# Designing a minibinder for a dinitrogenase iron-molybdenum cofactor protein

The target is a dinitrogenase iron-molybdenum cofactor protein from Mycoplasmatota, or possibly one domain of it.

Target sequence: MLVVAIAVKDNLIAQHFGHCDYFKVYEVENNQIKNDYQIKNPPHQKGALPNFLYQNNINVVITGNLGEMAVNNLVNLGIEAIRGVEGQPEEIIKKYLNNTLESSNVICEEHQNHNH

Starting binder sequence: QKKKGGKGSKKLKKKLRKKLKKLKKKAKKVLKKLIKAYKKLGKKANVDQYKSKLDFVKRVKNNLSIDNMINAMANIRFILKRASKMLAEARAQ

In silico complex, binder last:
């Protein structure tokens, strides 16, 4: 089962991962949505959000904007981060499952020796 | 990361690192082939999505804690399974 979380602000994908209102969570099996629910963004703990998602068994998080440090923190927990996405959660999850989700996940195209 | 400093734990971590390296190499190979296939087909959204997955696989460090390595490998295995299916379908077009 794949668990996908979409950061939501004002019924749209949140442009600031840590400032979303909640995560819309989709439990996916055999490329079909089996369950969906919301989990509130935890308050008061700067930098705690990647661990929170890990504890909630999130495999993939989708958001509008996300910094390199947050991407690396999620990756270190085995969570895929998809960023540079726009639209409503219901549309985003359908495009994700169809492998047609547009994203600007490339942040270092011009990067000399991108990292490492 | 259940136990640190024990010889059994250090041996397990070394074994998992070796498995993780092999899994990452295989996943990167399949993802790169799939991205090329989608580029040839003009499927930009598919390219973008699998580039995101390739970026994730590349960023996974080989020196993670045991628990984090296990979680990362599970996600990479899922990516590899899906990407292999999609590659077979893309080549059949």
């Amino acid at each position: 089962m794949l668990v996908v979380a979409i950061a939501v602000k004002d019924n749209l994908i949140a442009q600031h991962f840590g400032h979303c209102d909640y995560f819309k969570v989709y439990e996916v099996e055999n490329n079909q949505i089996k369950n969906d629910y919301q989990i509130k963004n935890p308050p008061h703990q700067k930098g705690a959000l990647p661990n929170f998602l890990y504890q909630n068994n999130i495999n993939v998080v989708i958001t509008g904007n996300l910094g390199e440090m947050a991407v690396n923190n999620l990756v270190n927990l085995g969570i895929e981060a998809i960023r540079g996405v726009e639209g409503q959660p219901e549309e985003i999850i359908k495009k994700y499952l169809n492998n047609t989700l547009e994203s600007s996940n490339v942040i270092c195209e011009e990067h000399q020796n991108h990292n490492h | 990361q259940k136990k640190k400093g024990g010889k059994g734990s250090k041996k397990l971590k070394k074994k998992l690192r070796k498995k993780l390296k092999k899994l990452k190499k295989k996943a990167k190979k399949v993802l790169k082939k799939l991205i090329k296939a989608y580029k040839k087909l003009g499927k930009k959204a598919n390219v973008d999505q699998y580039k995101s997955k390739l970026d994730f696989v590349k960023r996974v460090k080989n020196n993670l804690s045991i628990d984090n390595m296990i979680n990362a490998m599970a996600n990479i295995r899922f990516i590899l399974k899906r990407a292999s299916k999609m590659l077979a379908e893309a080549r059949a077009q």

Every structure and binding outcome here is a computed prediction, not a measurement.

## 1. Position 48

Problem: What does D48S, in the binder's second helix, do to the starting design?

Solution: Predicted affinity is higher, and this design becomes the baseline. Asp48 only grazes the target's Leu101, Glu102 and Ser103, whereas serine rests against Glu102 and hydrogen-bonds to the Ser103 backbone. Removing a negative charge beside a glutamate probably helps.

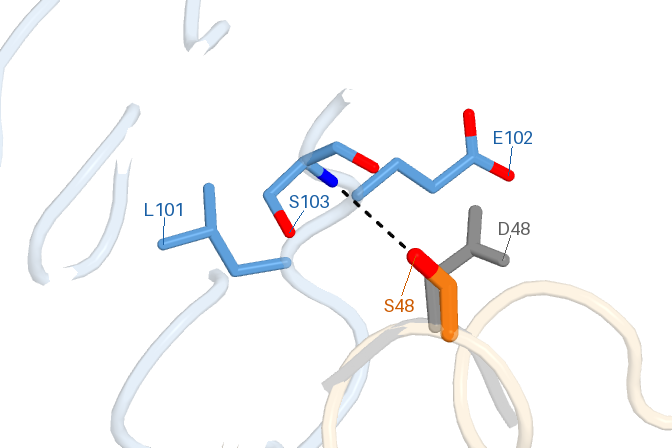
D48S beside target Leu101, Glu102 and Ser103, with the old side chain gray, the new one orange and target residues blue. Here and below, any dashes link polar atoms that lie close in one sampled model; a bond that most other predictions lack is treated as absent in the text.

## 2. Positions 52 and 79

Problem: How does the binder fare with S52L in helix 2 and I79H in helix 3?

Solution: It is less likely to bind, by the model, so the baseline stays. Both old residues make little contact, while Leu52 reaches target Ser103 and His79 hydrogen-bonds to target Glu80. However, binder Lys53 loses its salt bridge to Glu80 and its hydrogen bond to target Tyr96. Histidine may be competing for the glutamate, though neither replacement is tested alone.

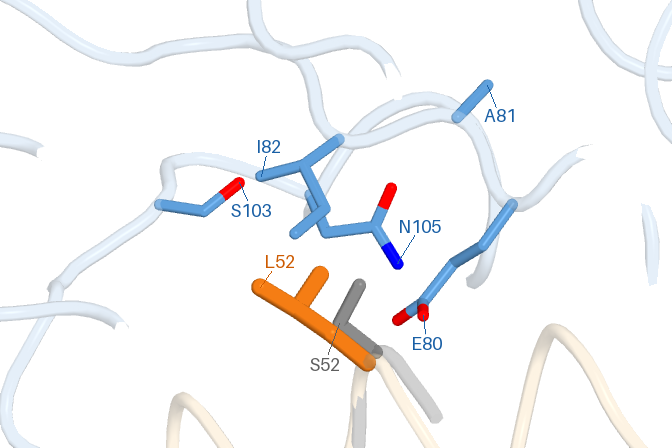
S52L with target Glu80, Ile82 and Ser103.

## 3. Positions 56 and 75

Problem: What happens when F56I in helix 2 is paired with N75S in helix 3?

Solution: Predicted affinity is far lower, and both are dropped. In the baseline, binder Phe56 lies across the target's Val75, Gly78, Ile79 and Glu80, and binder Asn75 hydrogen-bonds to the backbone of target Asn59 and Gly78. The smaller side chains may fall short of these partners, but the model cannot place the variant reliably.

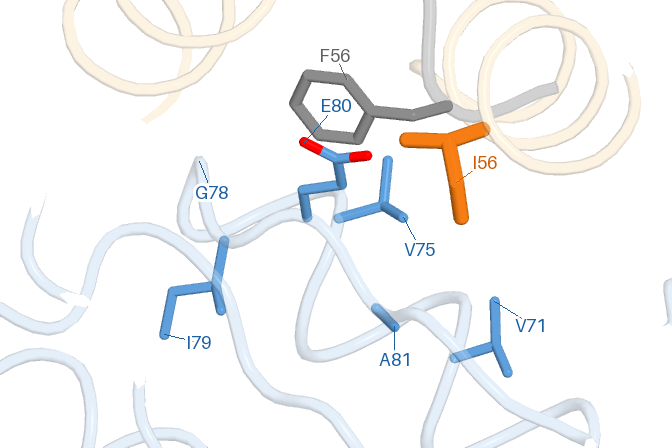
F56I with target Val75, Gly78, Ile79 and Glu80.

## 4. Positions 48 and 75

Problem: Do S48R and N75Q together change the prediction?

Solution: By the model, this design is far less likely to bind, and it is set aside. No dependable complex emerges. Binder Ser48 and Asn75 both hydrogen-bond to the target's backbone, a geometry that longer side chains could upset, so either replacement might be responsible.

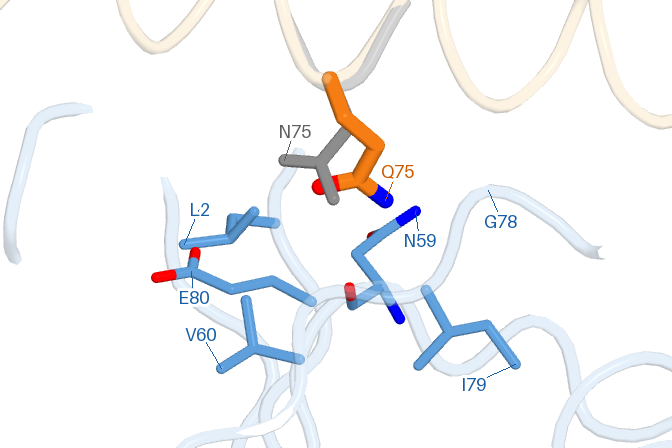
N75Q laid onto the earlier design's pose, near target Asn59 and Gly78.

## 5. Positions 46 and 61

Problem: What comes of N46L in helix 2 plus K61F in the following loop?

Solution: The pair gives much lower predicted affinity and is not kept. Binder Asn46 hydrogen-bonds to the backbone of target Asn99, which a leucine side chain cannot do, while Lys61 only brushes target Asn76. The lost bond is a plausible cause, but the variant's position on the target is too uncertain to tell.

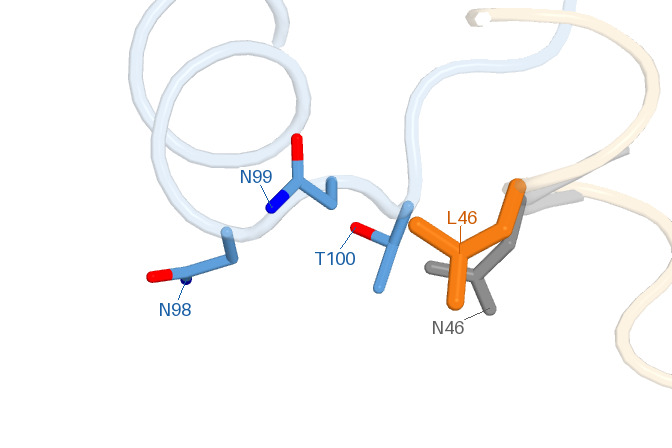
N46L beside target Asn98, Asn99 and Thr100.

## 6. Positions 60 and 64

Problem: How does the binder respond to V60S and L64M, both in the loop between helices 2 and 3?

Solution: Predicted affinity is far lower, leaving the baseline in place. Met64 sits against target Asn76 as leucine does, but Ser60 gives up most of valine's contact with target Val75. That lost hydrophobic contact is the likelier explanation, although the two replacements are not separated.

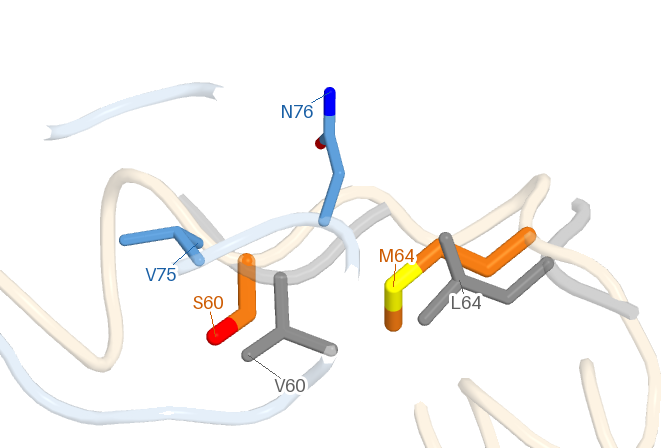
V60S and L64M with target Val75 and Asn76.

## 7. Position 49

Problem: What is the effect of Q49K in helix 2?

Solution: The model finds the binder much less likely to bind, so glutamine stays. Gln49 hydrogen-bonds to the backbone of target Tyr96, Thr100 and Leu101. Lysine keeps the Tyr96 bond and adds one to target Asn99, but loses the rest. Binder Asn46, Ser48 and Tyr50 also lose contacts, suggesting that a long, charged side chain unsettles this whole stretch.

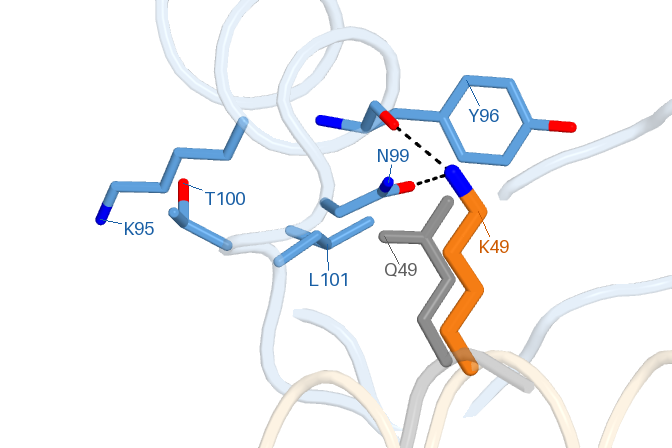
Q49K among target Tyr96, Asn99, Thr100 and Leu101.

## 8. Position 78

Problem: Where does F78K, in helix 3, leave the design?

Solution: It has higher predicted affinity and becomes the baseline. Phenylalanine leans on target Leu2, whereas lysine hydrogen-bonds to the backbone of target Met1. A flexible side chain with a polar tip may suit the target's N-terminal end better than an aromatic ring.

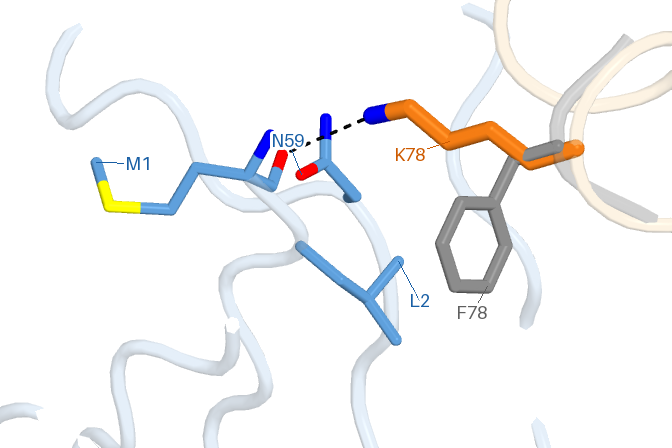
F78K near target Met1, Leu2 and Asn59.

## 9. Positions 49 and 65

Problem: What follows from Q49S in helix 2 together with S65P in the loop?

Solution: The binder is more likely to bind, by the model, and both replacements carry forward. Ser49 gives up glutamine's hydrogen bonds, instead bonding to the backbone of target Asn99 and nestling against Asn99 and Thr100. Binder position 65 has no consistent target contact before or after. A compact serine may fit well, or proline may stiffen the loop; the credit cannot be divided.

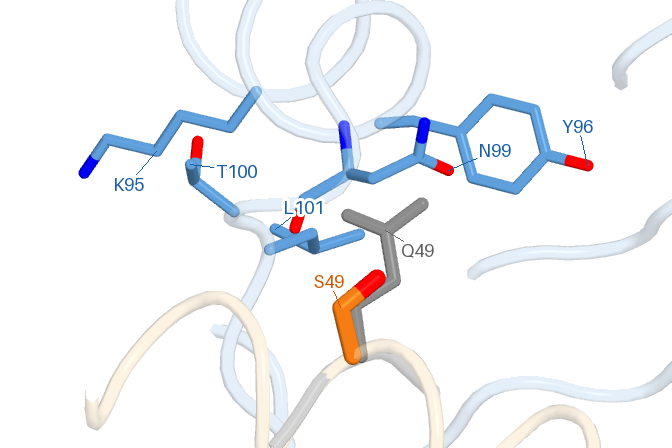
Q49S with target Tyr96, Asn99, Thr100 and Leu101.

## 10. Positions 52 and 68

Problem: How does S52L in helix 2 combine with N68Q in helix 3?

Solution: Predicted affinity is about the same, and neither is adopted. Leu52 reaches target Ser103 and Val106, where serine only skims target Ile82. Gln68 stays against target Leu77 but loses asparagine's contact and backbone hydrogen bond with target Asn76. A gain and a loss may cancel, or both may be minor.

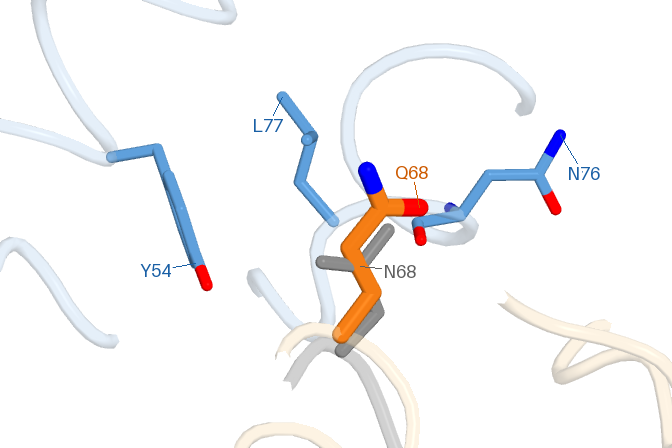
N68Q beside target Tyr54, Asn76 and Leu77.

## 11. Position 50

Problem: What does the model make of Y50T in helix 2?

Solution: The binder is about as likely to bind as before, and the baseline keeps tyrosine. Threonine retains the hydrogen bond to target Asn99 but loses the ring's packing against it. Binder Met86 now touches Asn99, and binder Ser49 shifts its bond from that residue's backbone to its side chain. The ring appears dispensable.

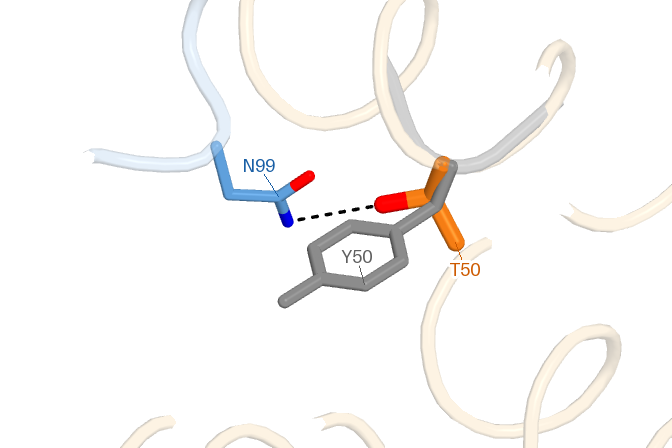
Y50T next to target Asn99.

## 12. Positions 56 and 82

Problem: What do F56L in helix 2 and R82L in helix 3 do together?

Solution: They leave predicted affinity far lower and are discarded. Leu56 still meets target Val75 and Glu80 but no longer covers Gly78 and Ile79. Leu82 cannot make arginine's hydrogen bonds to target Asn31 and the Leu97 backbone. Binder Lys53 and Asn68 lose hydrogen bonds too, so the disturbance spreads, whichever replacement starts it.

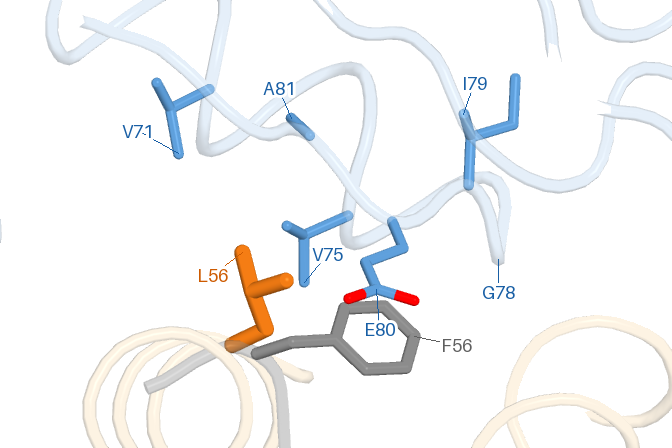
F56L with target Val75, Gly78, Ile79 and Glu80.

## 13. Position 68

Problem: How does N68D, in helix 3, compare with the baseline?

Solution: This design is far less likely to bind, by the model, so asparagine remains. Aspartate keeps touching target Leu77 and hydrogen-bonds to target Tyr54, but loses the bond to the target's Asn76 backbone. Design 10 loses that bond too without an overall penalty, so the likelier problem is a negative charge near backbone carbonyl oxygens.

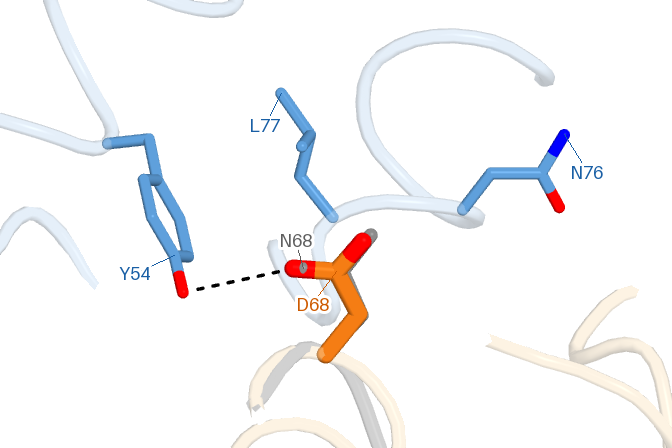
N68D with target Tyr54, Asn76 and Leu77.

## 14. Position 46

Problem: What does N46V, in helix 2, do to the prediction?

Solution: Predicted affinity is lower, and the baseline holds. Valine cannot make asparagine's hydrogen bond to the backbone of target Asn99. Binder Ser49 also loses its hold on target Asn99 and Thr100, although binder Arg82 and Met86 gain contact with Asn99. Together with design 5, this suggests that Asn46 helps anchor the helix to this target loop.

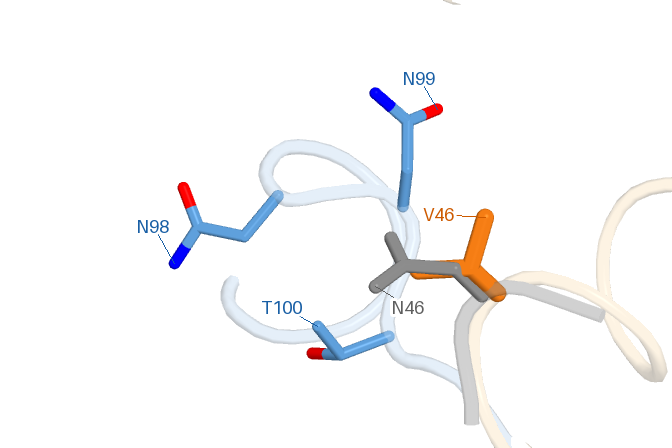
N46V near target Asn98, Asn99 and Thr100.

## 15. Position 71

Problem: Does N71Q in helix 3 make a difference?

Solution: Predicted affinity hardly changes, so the replacement is not kept. Both amides rest against target Tyr54. The longer glutamine moves its backbone hydrogen bond from target Leu77 to Ile58 and touches target Gly78, while binder Asn68 loses its bond to target Asn76. The exchange seems roughly even.

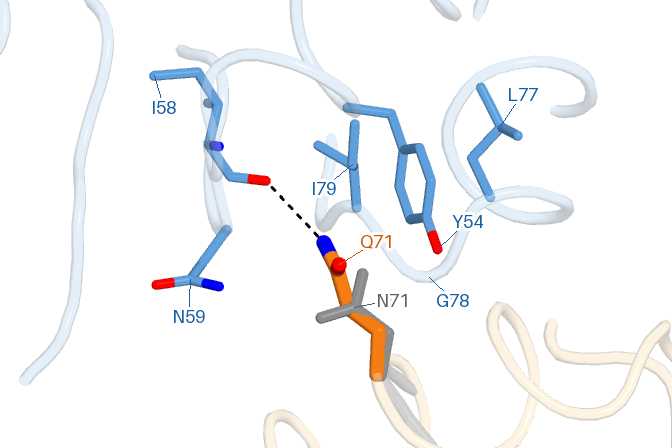
N71Q among target Tyr54, Ile58, Leu77 and Gly78.

## 16. Position 56

Problem: How does the design fare with F56S in helix 2?

Solution: It is much less likely to bind, by the model, and phenylalanine stays. Serine scarcely reaches the surface from target Val75 to Glu80 that the ring covers, and binder Asn68 and Asn75 lose hydrogen bonds to the target's backbone. This lone replacement suggests that the broad ring seats the surrounding interface, consistent with designs 3 and 12.

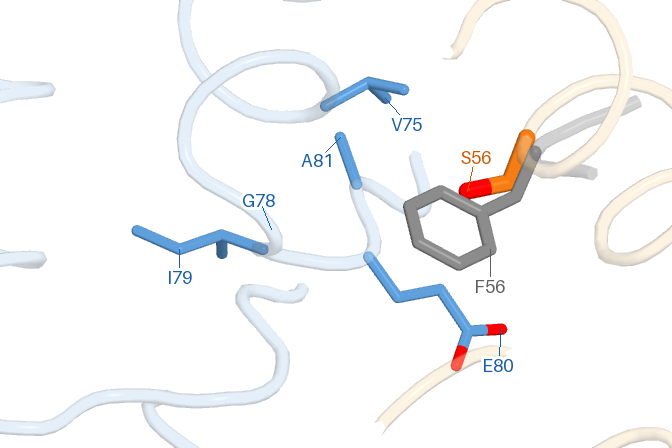
F56S with target Val75, Gly78, Ile79 and Glu80.

## 17. Positions 52 and 78

Problem: What results from S52M in helix 2 and K78R in helix 3?

Solution: Predicted affinity is higher, and both join the baseline. Met52 lies against target Ile82 and Ser103, filling space that serine leaves open. Arg78 trades lysine's bond to the target's Met1 backbone for contact with target Leu2, while keeping the positive charge. Added packing could explain the gain, but neither replacement is isolated.

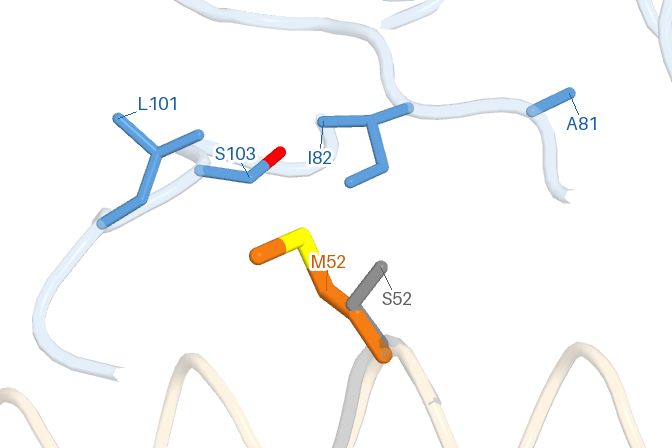
S52M with target Ile82, Leu101 and Ser103.

## 18. Positions 64 and 67

Problem: What happens with L64V in the loop and D67L in helix 3?

Solution: The model rates the binder about equally likely to bind, and the baseline stands. Val64 gives up most of leucine's contact with target Asn76, while binder position 67 only grazes target Tyr54 with either side chain. Both positions appear peripheral.

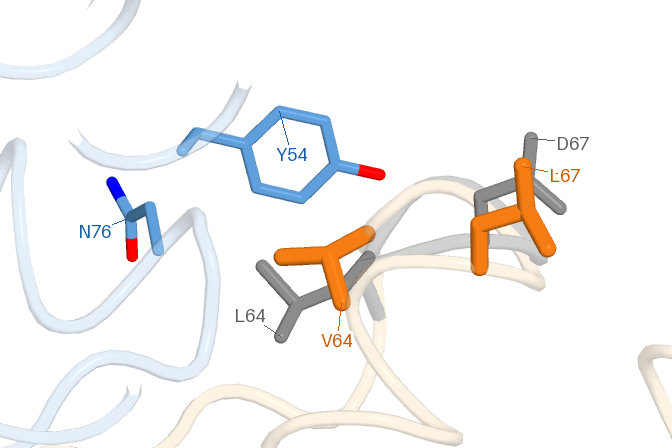
L64V and D67L near target Tyr54 and Asn76.

## 19. Position 82

Problem: How does R82K, in helix 3, affect the design?

Solution: Predicted affinity is essentially level, and arginine is retained. Lysine keeps the charge but loses the hydrogen bonds to target Asn31 and the Leu97 backbone. Those bonds apparently contribute little, which points further toward F56L in design 12, although leucine at position 82 also removes the charge.

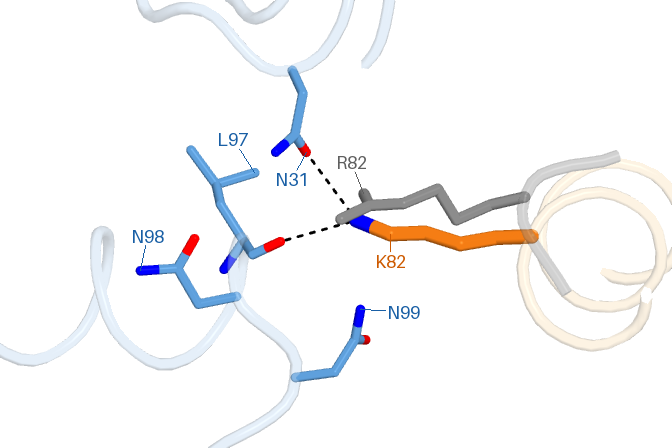
R82K with target Asn31, Leu97 and Asn99.

## The final design

Design 17 is the best overall, carrying D48S, Q49S, S52M, S65P and F78R (by way of lysine). Its predicted affinity is far higher than the starting binder's, and its interface is modelled with confidence.

Final binder sequence: QKKKGGKGSKKLKKKLRKKLKKLKKKAKKVLKKLIKAYKKLGKKANVSSYKMKLDFVKRVKNNLPIDNMINAMANIRRILKRASKMLAEARAQ

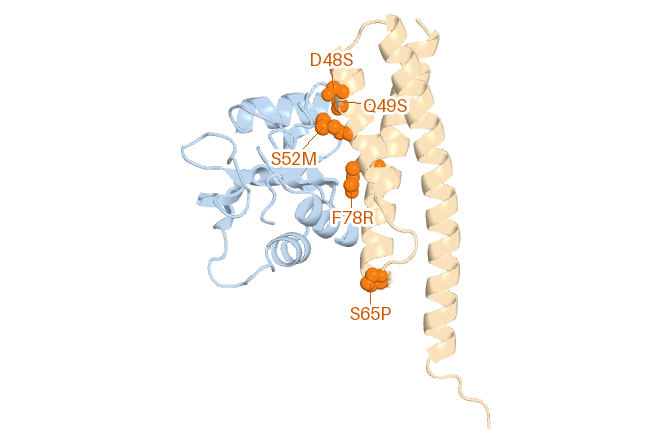
The final complex, with the target pale blue, the binder pale orange and side chains that differ from the start as orange spheres.

## What this target wants from a binder

The predictions favor a hydrophobic center, with binder Phe56 covering target Val75 and Gly78 to Glu80, and binder Val60 beside it. Every design that shrinks either fares much worse. Nearby, the final binder keeps salt bridges from Lys53 to target Glu80 and from Arg59 to target Glu68, though neither is tested by replacement.

Along the target loop from Asn99 to Ser103, the model prefers small, neutral, polar binder residues: Asn46, Ser48 and Ser49. It disfavors hydrophobic residues at 46, aspartate at 48 and lysine at 49. Met52 and Pro65 belong to favorable designs, each with shared credit.

On binder helix 3, the predictions favor neutral amides at 68 and 71 facing the target's backbone, and a long, positively charged side chain at 78. They argue strongly against aspartate at 68. Asn75 looks worth keeping, though it is only replaced in pairs. Binder positions 50, 64, 67 and 82 appear more forgiving, each accepting an alternative with little predicted change.